A tryptophan marks one end of the binding site on GldC, a gliding motility protein from Bacteroidota. The site also takes in an exposed strand edge, a lysine-bearing loop and a patch of leucines and isoleucines. Our 94-residue minibinder meets it with helices and strands. Every structure and binding change here is a computer's forecast rather than an observation.

Target: MAEDISEIRINVTLDSDKIPSKITWSASDKGPDSKSEAKAILLSLFDVEQKDTLKIDLWTKEMQVNEMDRFFYNTLRALADTYVRATGNEKLAGAMQQFAAYFGEQSEVLKKETKS

Starting binder: SEAELIRLLFDFLNAMSAAQRAALRRAGGDDAAAAEERADRYFDELVSYIDDDGDPLTVTMDFEDDDGSTRTQIQFTLTPSSLTIRIRIRRRRQ

This is the structural model for those sequences.
């Protein structure tokens, strides 16, 4: 009998106001020195009993608005990719990608990537 | 009870997220001070479950698919200065 166990550990340091000041994470598949730093995490759980989504959304106080815009831009694109892989619905996933492109333009993430 | 601790933990997480949103605002919006007060109240209540030994508060949520082939455990460990989230996924392959 074989069991595969995967573990992700996320450590959030809180300041005295209970605001995240540092986020680190590790994954069992990356080896013993896998600790990485992050400024933001979005975690969604579709709870079986409630049939609803539980959200854990955290970011450090060092996170800037332009970084948040880039984070959401990339997340929207990733969600579209996940949706088509999960459902095969290319039409809705394409619409999601079109919105992500609109978001990147309106938030100036795409323009900011070409300026210094 | 375990169910009450889970509800309180998520109340704390939601209040913290609301306080973080206000910190990113460029203009008016949600009241950050009110959200910070809620986060402090929920945090103090959570900490009251830490025993005299000072052990961290641990809350565990378990999820299992319909046939039991995949089991996911999410464990939250809270101290006065940290929150640790451990996501452990166990898959049976036969």
């Amino acid at each position: 009998m074989a069991e595969d166990i995967s573990e992700i550990r996320i450590n959030v340091t809180l300041d005295s106001d209970k605001i995240p000041s540092k986020i680190t994470w590790s994954a069992s598949d990356k080896g013993p020195d896998s600790k990485s730093e992050a400024k933001a995490i979005l975690l969604s759980l579709f709870d079986v009993e409630q049939k609803d989504t539980l959200k854990i959304d955290l970011w450090t106080k060092e996170m800037q608005v332009n970084e948040m815009d880039r984070f959401f831009y990339n997340t929207l694109r990733a969600l579209a990719d996940t949706y088509v892989r999960a459902t095969g619905n290319e039409k809705l996933a394409g619409a999601m990608q079109q919105f992500a492109a609109y978001f990147g333009e309106q938030s100036e993430v795409l323009k900011k990537e070409t300026k210094s | 009870s375990e169910a009450e601790l889970i509800r309180l933990l998520f109340d704390f997480l939601n209040a913290m997220s609301a306080a973080q949103r206000a910190a990113l605002r460029r203009a008016g919006g949600d009241d950050a001070a009110a959200a910070e007060e809620r986060a402090d109240r929920y945090f103090d209540e959570l900490v009251s479950y830490i025993d005299d030994d000072g052990d961290p508060l641990t809350v565990t949520m378990d999820f299992e698919d319909d046939d039991g082939s995949t089991r996911t455990q999410i464990q939250f460990t809270l101290t006065p200065s940290s929150l640790t989230i451990r996501i452990r996924i166990r898959r049976r392959r036969q």

Binder strand 3 pairs backbone to backbone with the target's strand edge, while helix 1 reaches that tryptophan, W59. All swaps are in the binder, and each mutant is compared with the template, the best design so far.

## Mutant 1: M16V

In helix 1, M16 rests against target L14, P20 and L58. What does shortening it to valine do?

Prediction: The mutant outperforms the starting design in silico and becomes the template. V16 keeps only the target P20 contact, while binder L24 gains target V65 and loses W59. A smaller side chain may let the helix settle differently.

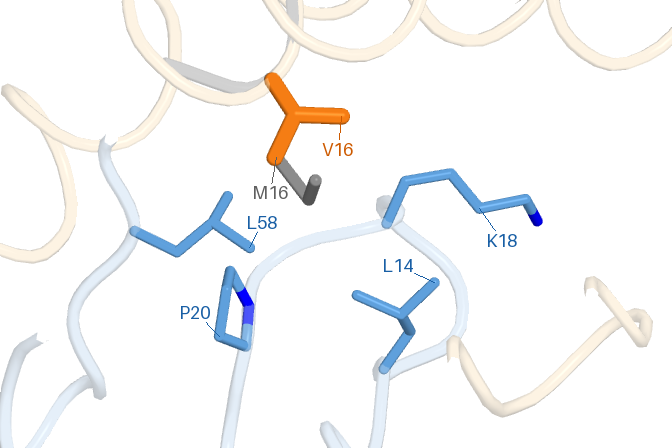
M16V beside target L14, K18, P20 and L58, with the old side chain gray, the new one orange and the target blue. Only one of the repeated predictions is pictured each time, with dashes for its possible hydrogen bonds; a bond that most other predictions lack is treated as absent in the text.

## Mutant 2: I85Y

I85, in strand 3, hydrogen-bonds through its backbone to target I10 and touches I56. How does tyrosine fare?

Prediction: Affinity is expected to fall sharply. Y85 keeps both interactions and adds side-chain contacts with target I10, V12 and L43, but binder L24 loses target Q64 and V65. The bulky, polar-tipped ring probably fits this greasy space poorly.

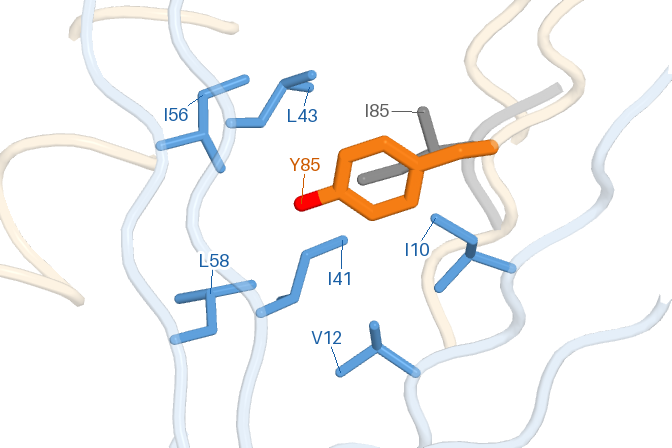
I85Y among target I10, V12, I41, L43, I56 and L58.

## Mutant 3: F12E, S82I, T84Q

F12, in helix 1, leans on target K18. In strand 3, S82 grazes target V12, T13 and L14, while T84 touches R9 and hydrogen-bonds to N11. What do these swaps do together?

Prediction: The mutant badly underperforms in silico. E12 finds no stable partner, I82 only brushes target V12, and Q84 keeps N11 but loses R9. Removing the ring beside the lysine may matter, though no swap is isolated.

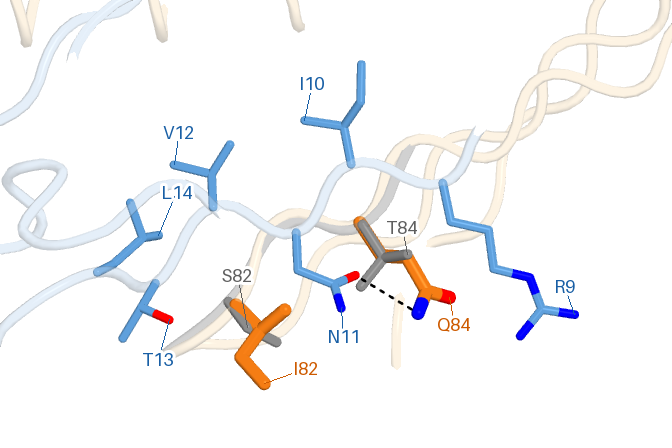
T84Q and S82I along target R9 through L14.

## Mutant 4: T84V

Valine resembles threonine without the hydroxyl. Does T84, touching target R9 and hydrogen-bonding to N11, need that group?

Prediction: Expected affinity is about unchanged, so the template stays. V84 touches both target residues without the hydrogen bond, which therefore looks dispensable.

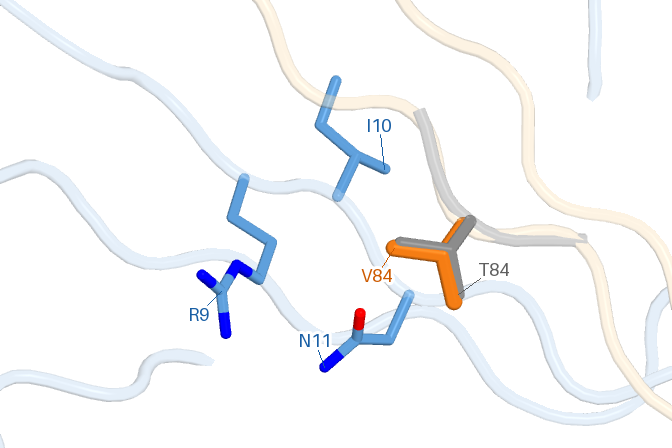
T84V opposite target R9, I10 and N11.

## Mutant 5: L24M, P80K, R86T

L24, in helix 1, meets target Q64, V65 and M68. Loop residue P80 skims target K18, and R86 in strand 3 forms a salt bridge with target E7 but lies near positive R9. How does this trio fare?

Prediction: It ties with the template in silico and is set aside. M24 trades target Q64 for W59 and M63, K80 has no lasting contact, and T86 touches E7. Binder R88 takes over the salt bridge, perhaps compensating.

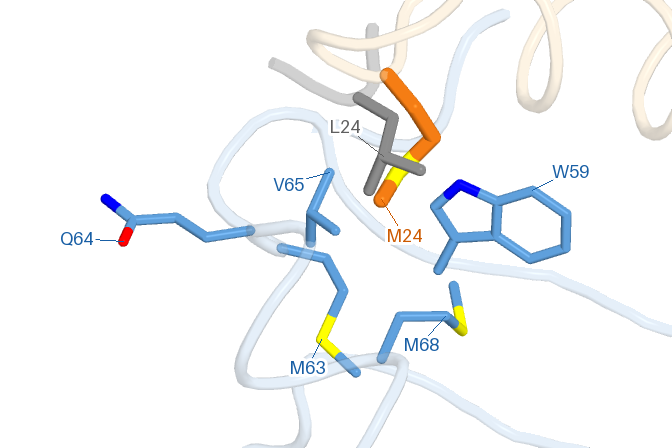
L24M beside target W59, M63, Q64, V65 and M68.

## Mutant 6: F12D, L13Q, R91I

In helix 1, F12 touches target K18 and L13 touches I56. R91, in strand 3, pairs its backbone with target D4. What follows from replacing them all?

Prediction: The mutant underperforms severely in silico, and its position on the target is uncertain. Making neighboring hydrophobic residues polar could undermine helix 1, but there are no reliable contacts to check.

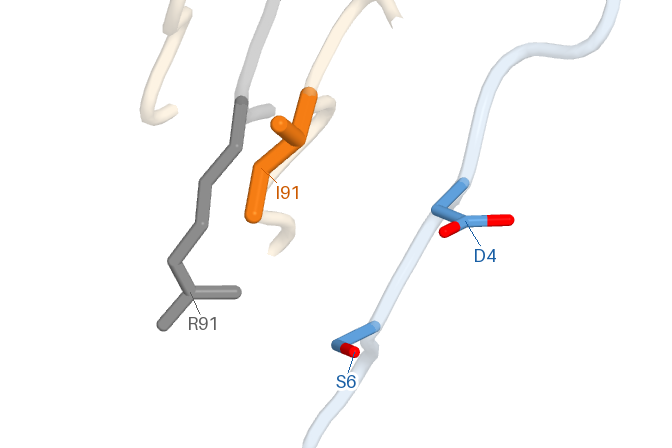
R91I near target D4 and S6.

## Mutant 7: F10Y, F76W, R90N

F10 in helix 1 contacts target L54 and I56, F76 in strand 2 also meets I56, and R90 in strand 3 forms a salt bridge with target E3. How do different rings and a neutral amide compare?

Prediction: The combination is expected to reduce affinity. Y10 loses target I56, W76 keeps it, and N90 hydrogen-bonds to E3 and touches I5. Poorer packing or the lost charge pair could be responsible.

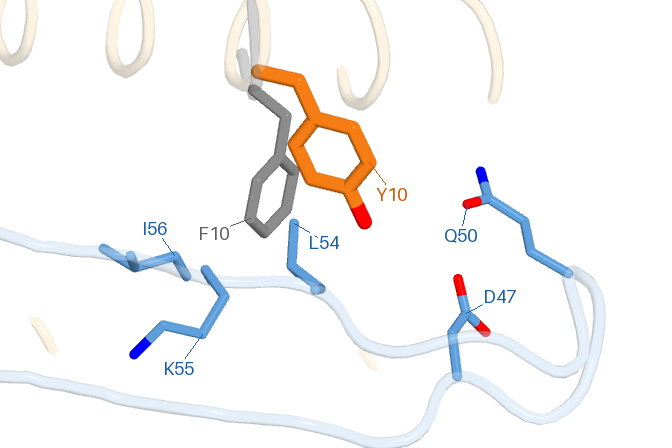
F10Y near target D47, Q50, L54, K55 and I56.

## Mutant 8: R91Q

R91 holds target D4 through a backbone hydrogen bond. Does its charge matter?

Prediction: The mutant draws level in silico, leaving the template in place. Q91 preserves the bond, suggesting that the main chain does the work here.

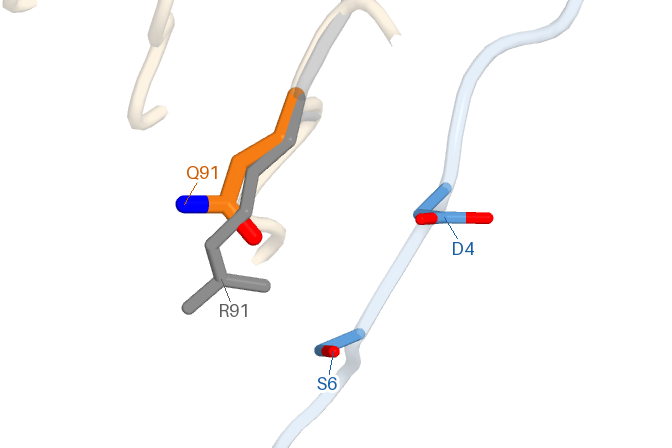
R91Q alongside target D4 and S6.

## Mutant 9: L13A, A19L, L83Q

In helix 1, L13 contacts target I56 and A19 just reaches I19. L83, in strand 3, pairs its backbone with target V12. What happens when their bulk and polarity change?

Prediction: A steep drop in affinity is expected, with no trustworthy bound arrangement. Shrinking L13 and making L83 polar may strip away hydrophobic support, though crowding by L19 is also possible.

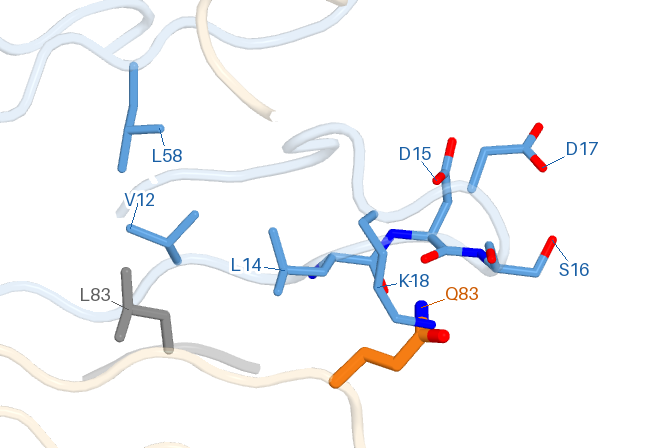
L83Q laid onto the template's pose, near target V12, L14, K18 and L58.

## Mutant 10: M61F, T84I, R93P

M61, in strand 1, lightly brushes target D47 and L54. T84 meets target R9 and N11, and loop residue R93 makes a backbone hydrogen bond to target A2. How does this set compare?

Prediction: It underperforms in silico. F61 only grazes target D47, I84 touches R9 and N11 without a hydrogen bond, and P93 touches A2 but loses its backbone bond. Proline lacks an amide hydrogen, so the strand pairing may fray.

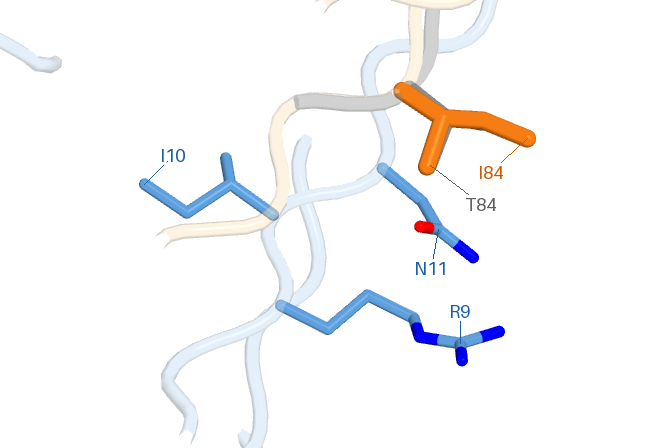
T84I facing target R9, I10 and N11.

## Mutant 11: R92H

R92, at the end of strand 3, has only glancing contact with target A2 and E3. Does histidine make a difference?

Prediction: Expected affinity hardly moves, and the swap is not kept. H92 just skims target M1 and A2, consistent with a peripheral position.

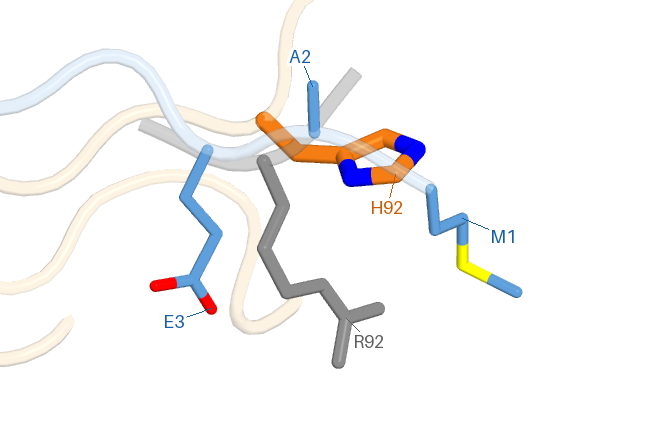
R92H near target M1, A2 and E3.

## Mutant 12: R21A, L24M, S81T

In helix 1, R21 grazes target W59 and L24 meets Q64, V65 and M68. Loop residue S81 pairs its backbone with target L14. What do these swaps bring?

Prediction: They are expected to enhance affinity, and all join the template. A21 sits against target W59, M24 adds M63, T81 keeps the backbone bond, and binder V16 gains target L58. Alanine may let the helix nestle against the tryptophan. L24M also appeared in the neutral mutant 5, so its own contribution is unclear.

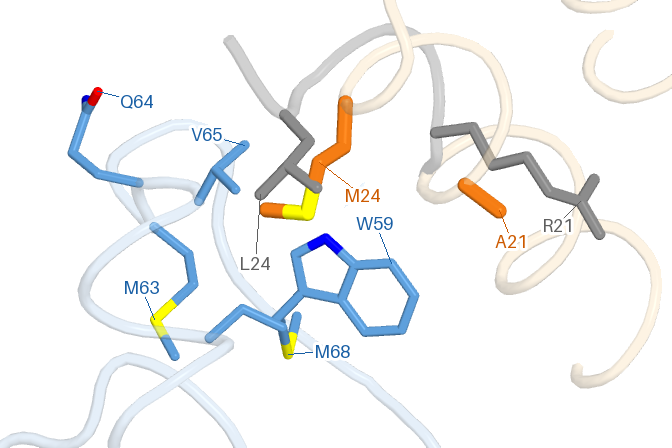
L24M and R21A around target W59, M63, Q64, V65 and M68.

## Mutant 13: Q20S, A23R, P56Q

Q20, in helix 1, touches target P20, L58 and W59 and hydrogen-bonds to the W59 backbone. Neither binder A23, on the same helix, nor loop residue P56 has a stable partner. What does changing them do?

Prediction: This mutant outperforms the template in silico and replaces it. S20 retains only a touch on target W59, R23 forms a salt bridge with D17 and contacts I19, and Q56 stays unengaged. Binder S17 gains a hydrogen bond to the target D57 backbone. The new charge pair and a better-seated helix are both plausible explanations.

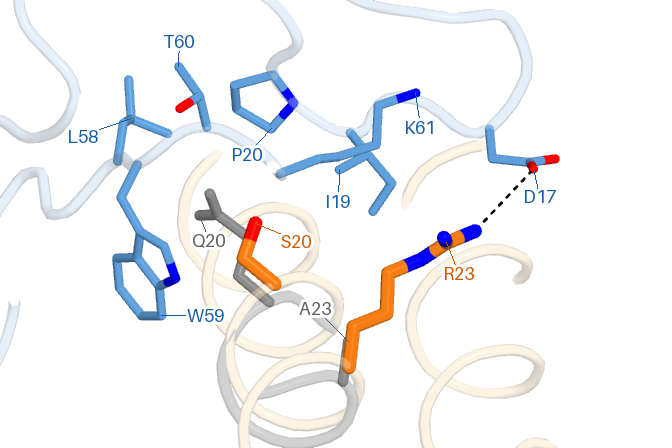
Q20S and A23R near target D17, I19, P20, L58 and W59.

## Mutant 14: E36R, Q56E, T84D

E36, in helix 2, touches the like-charged target D17. Binder Q56 has no partner, and T84 hydrogen-bonds to target N11. How does rearranging charge play out?

Prediction: No real change in affinity is expected, so the template stands. R36 touches target D17, E56 remains free, and D84 adds a salt bridge with R9. Binder R23 loses its bridge to target D17, so gains and losses may cancel.

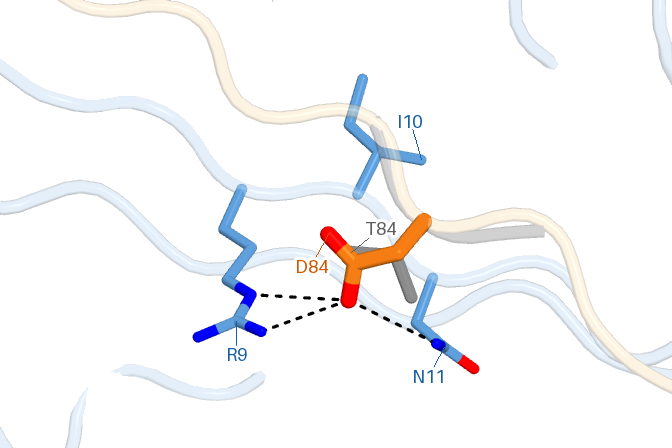
T84D across from target R9, I10 and N11.

## Mutant 15: D40Y, M61W, I74M

D40, in helix 2, forms a salt bridge with target K18. M61 brushes target D47 and L54, and I74 in strand 2 contacts L45. What do larger or longer side chains do?

Prediction: Together they underperform in silico. Y40 touches target K18 and hydrogen-bonds to the S16 backbone, W61 meets L45 and L54, and M74 keeps L45. The added contacts may not repay the lost salt bridge.

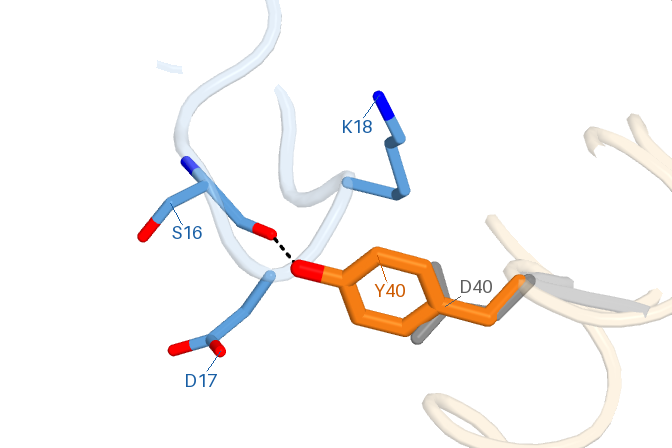
D40Y beside target S16, D17 and K18.

## Mutant 16: L13F, E36R, R86V

L13 contacts target I56, E36 sits against D17, and R86 bridges to E7 near R9. How does this combination do?

Prediction: It matches the template in silico and is not adopted. F13 keeps target I56, R36 touches D17, and V86 touches E7 and R9. Binder R88 again picks up target E7, while R23 loses D17 as in mutant 14, hinting that R23 and R36 compete.

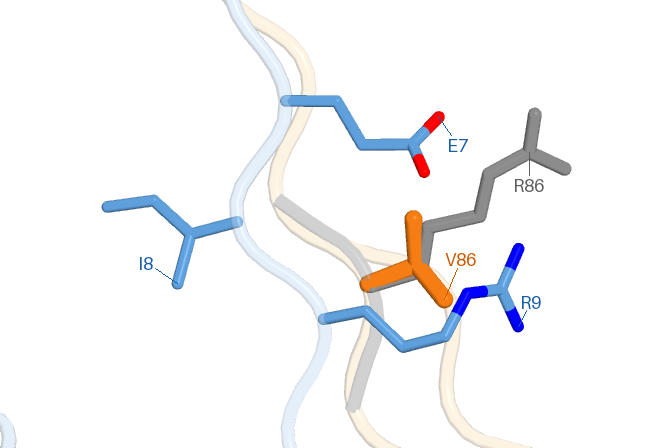
R86V opposite target E7, I8 and R9.

## Mutant 17: S17G, F76Y, I89A

S17, in helix 1, hydrogen-bonds to the target D57 backbone. F76 contacts target I56, and I89 in strand 3 pairs its backbone with target S6. What comes of these swaps?

Prediction: Reduced affinity is expected. G17 loses the hydrogen bond and only skims target D57 and W59, while Y76 and A89 keep their predecessors' interactions. Glycine may also loosen the helix, though the blame cannot be assigned.

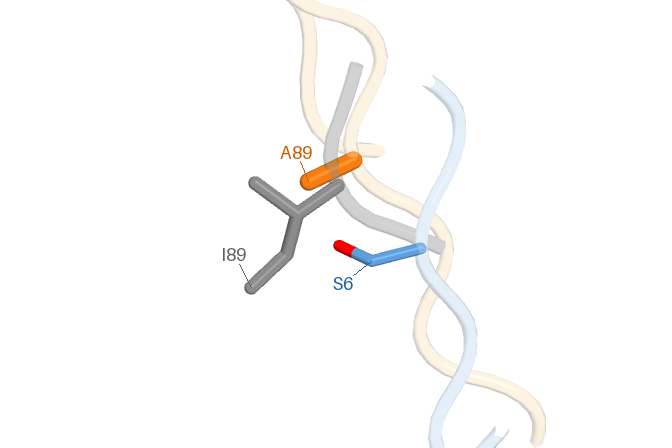
I89A next to target S6.

## What GldC wants from a binder

The best design is mutant 13, which far outperforms the start in silico and has a confidently modelled interface. It carries M16V, Q20S, R21A, A23R, L24M, P56Q and S81T.

Final binder: SEAELIRLLFDFLNAVSAASAARMRRAGGDDAAAAEERADRYFDELVSYIDDDGDQLTVTMDFEDDDGSTRTQIQFTLTPTSLTIRIRIRRRRQ

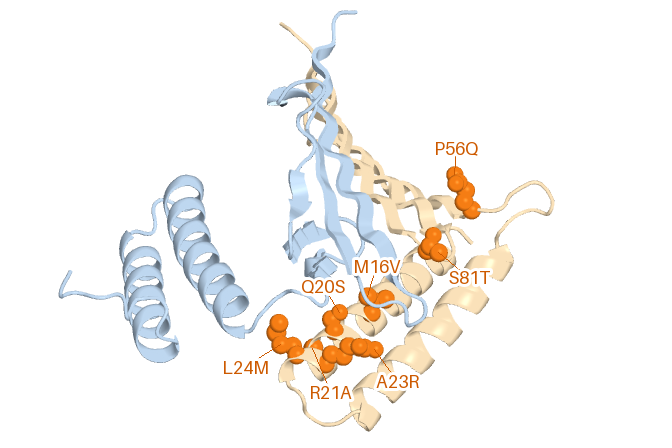
The final complex, with the target pale blue, the binder pale orange and side chains that differ from the start as orange spheres.

The predictions favor unbroken backbone pairing from binder positions 81 to 93 along target L14 to A2. Side chains at binder 84, 86, 91 and 92 appear flexible in their requirements, whereas 85 prefers isoleucine to tyrosine.

They also favor hydrophobic cover for target L45, L54 and I56, supplied by binder F10, L13, I74 and F76. Around target P20 and W59, the preferred helix carries compact residues at 16, 20 and 21, with S17 bonding to target D57 and M24 reaching the M63 to M68 patch. Target K18 is met by binder F12, F43 and acidic D40, and target D17 by R23.

The clearest thing to avoid is tyrosine at binder 85. Acids at 12, small or polar residues at 13, glutamine at 83, glycine at 17 and proline at 93 also look risky, though each was tested only alongside other swaps.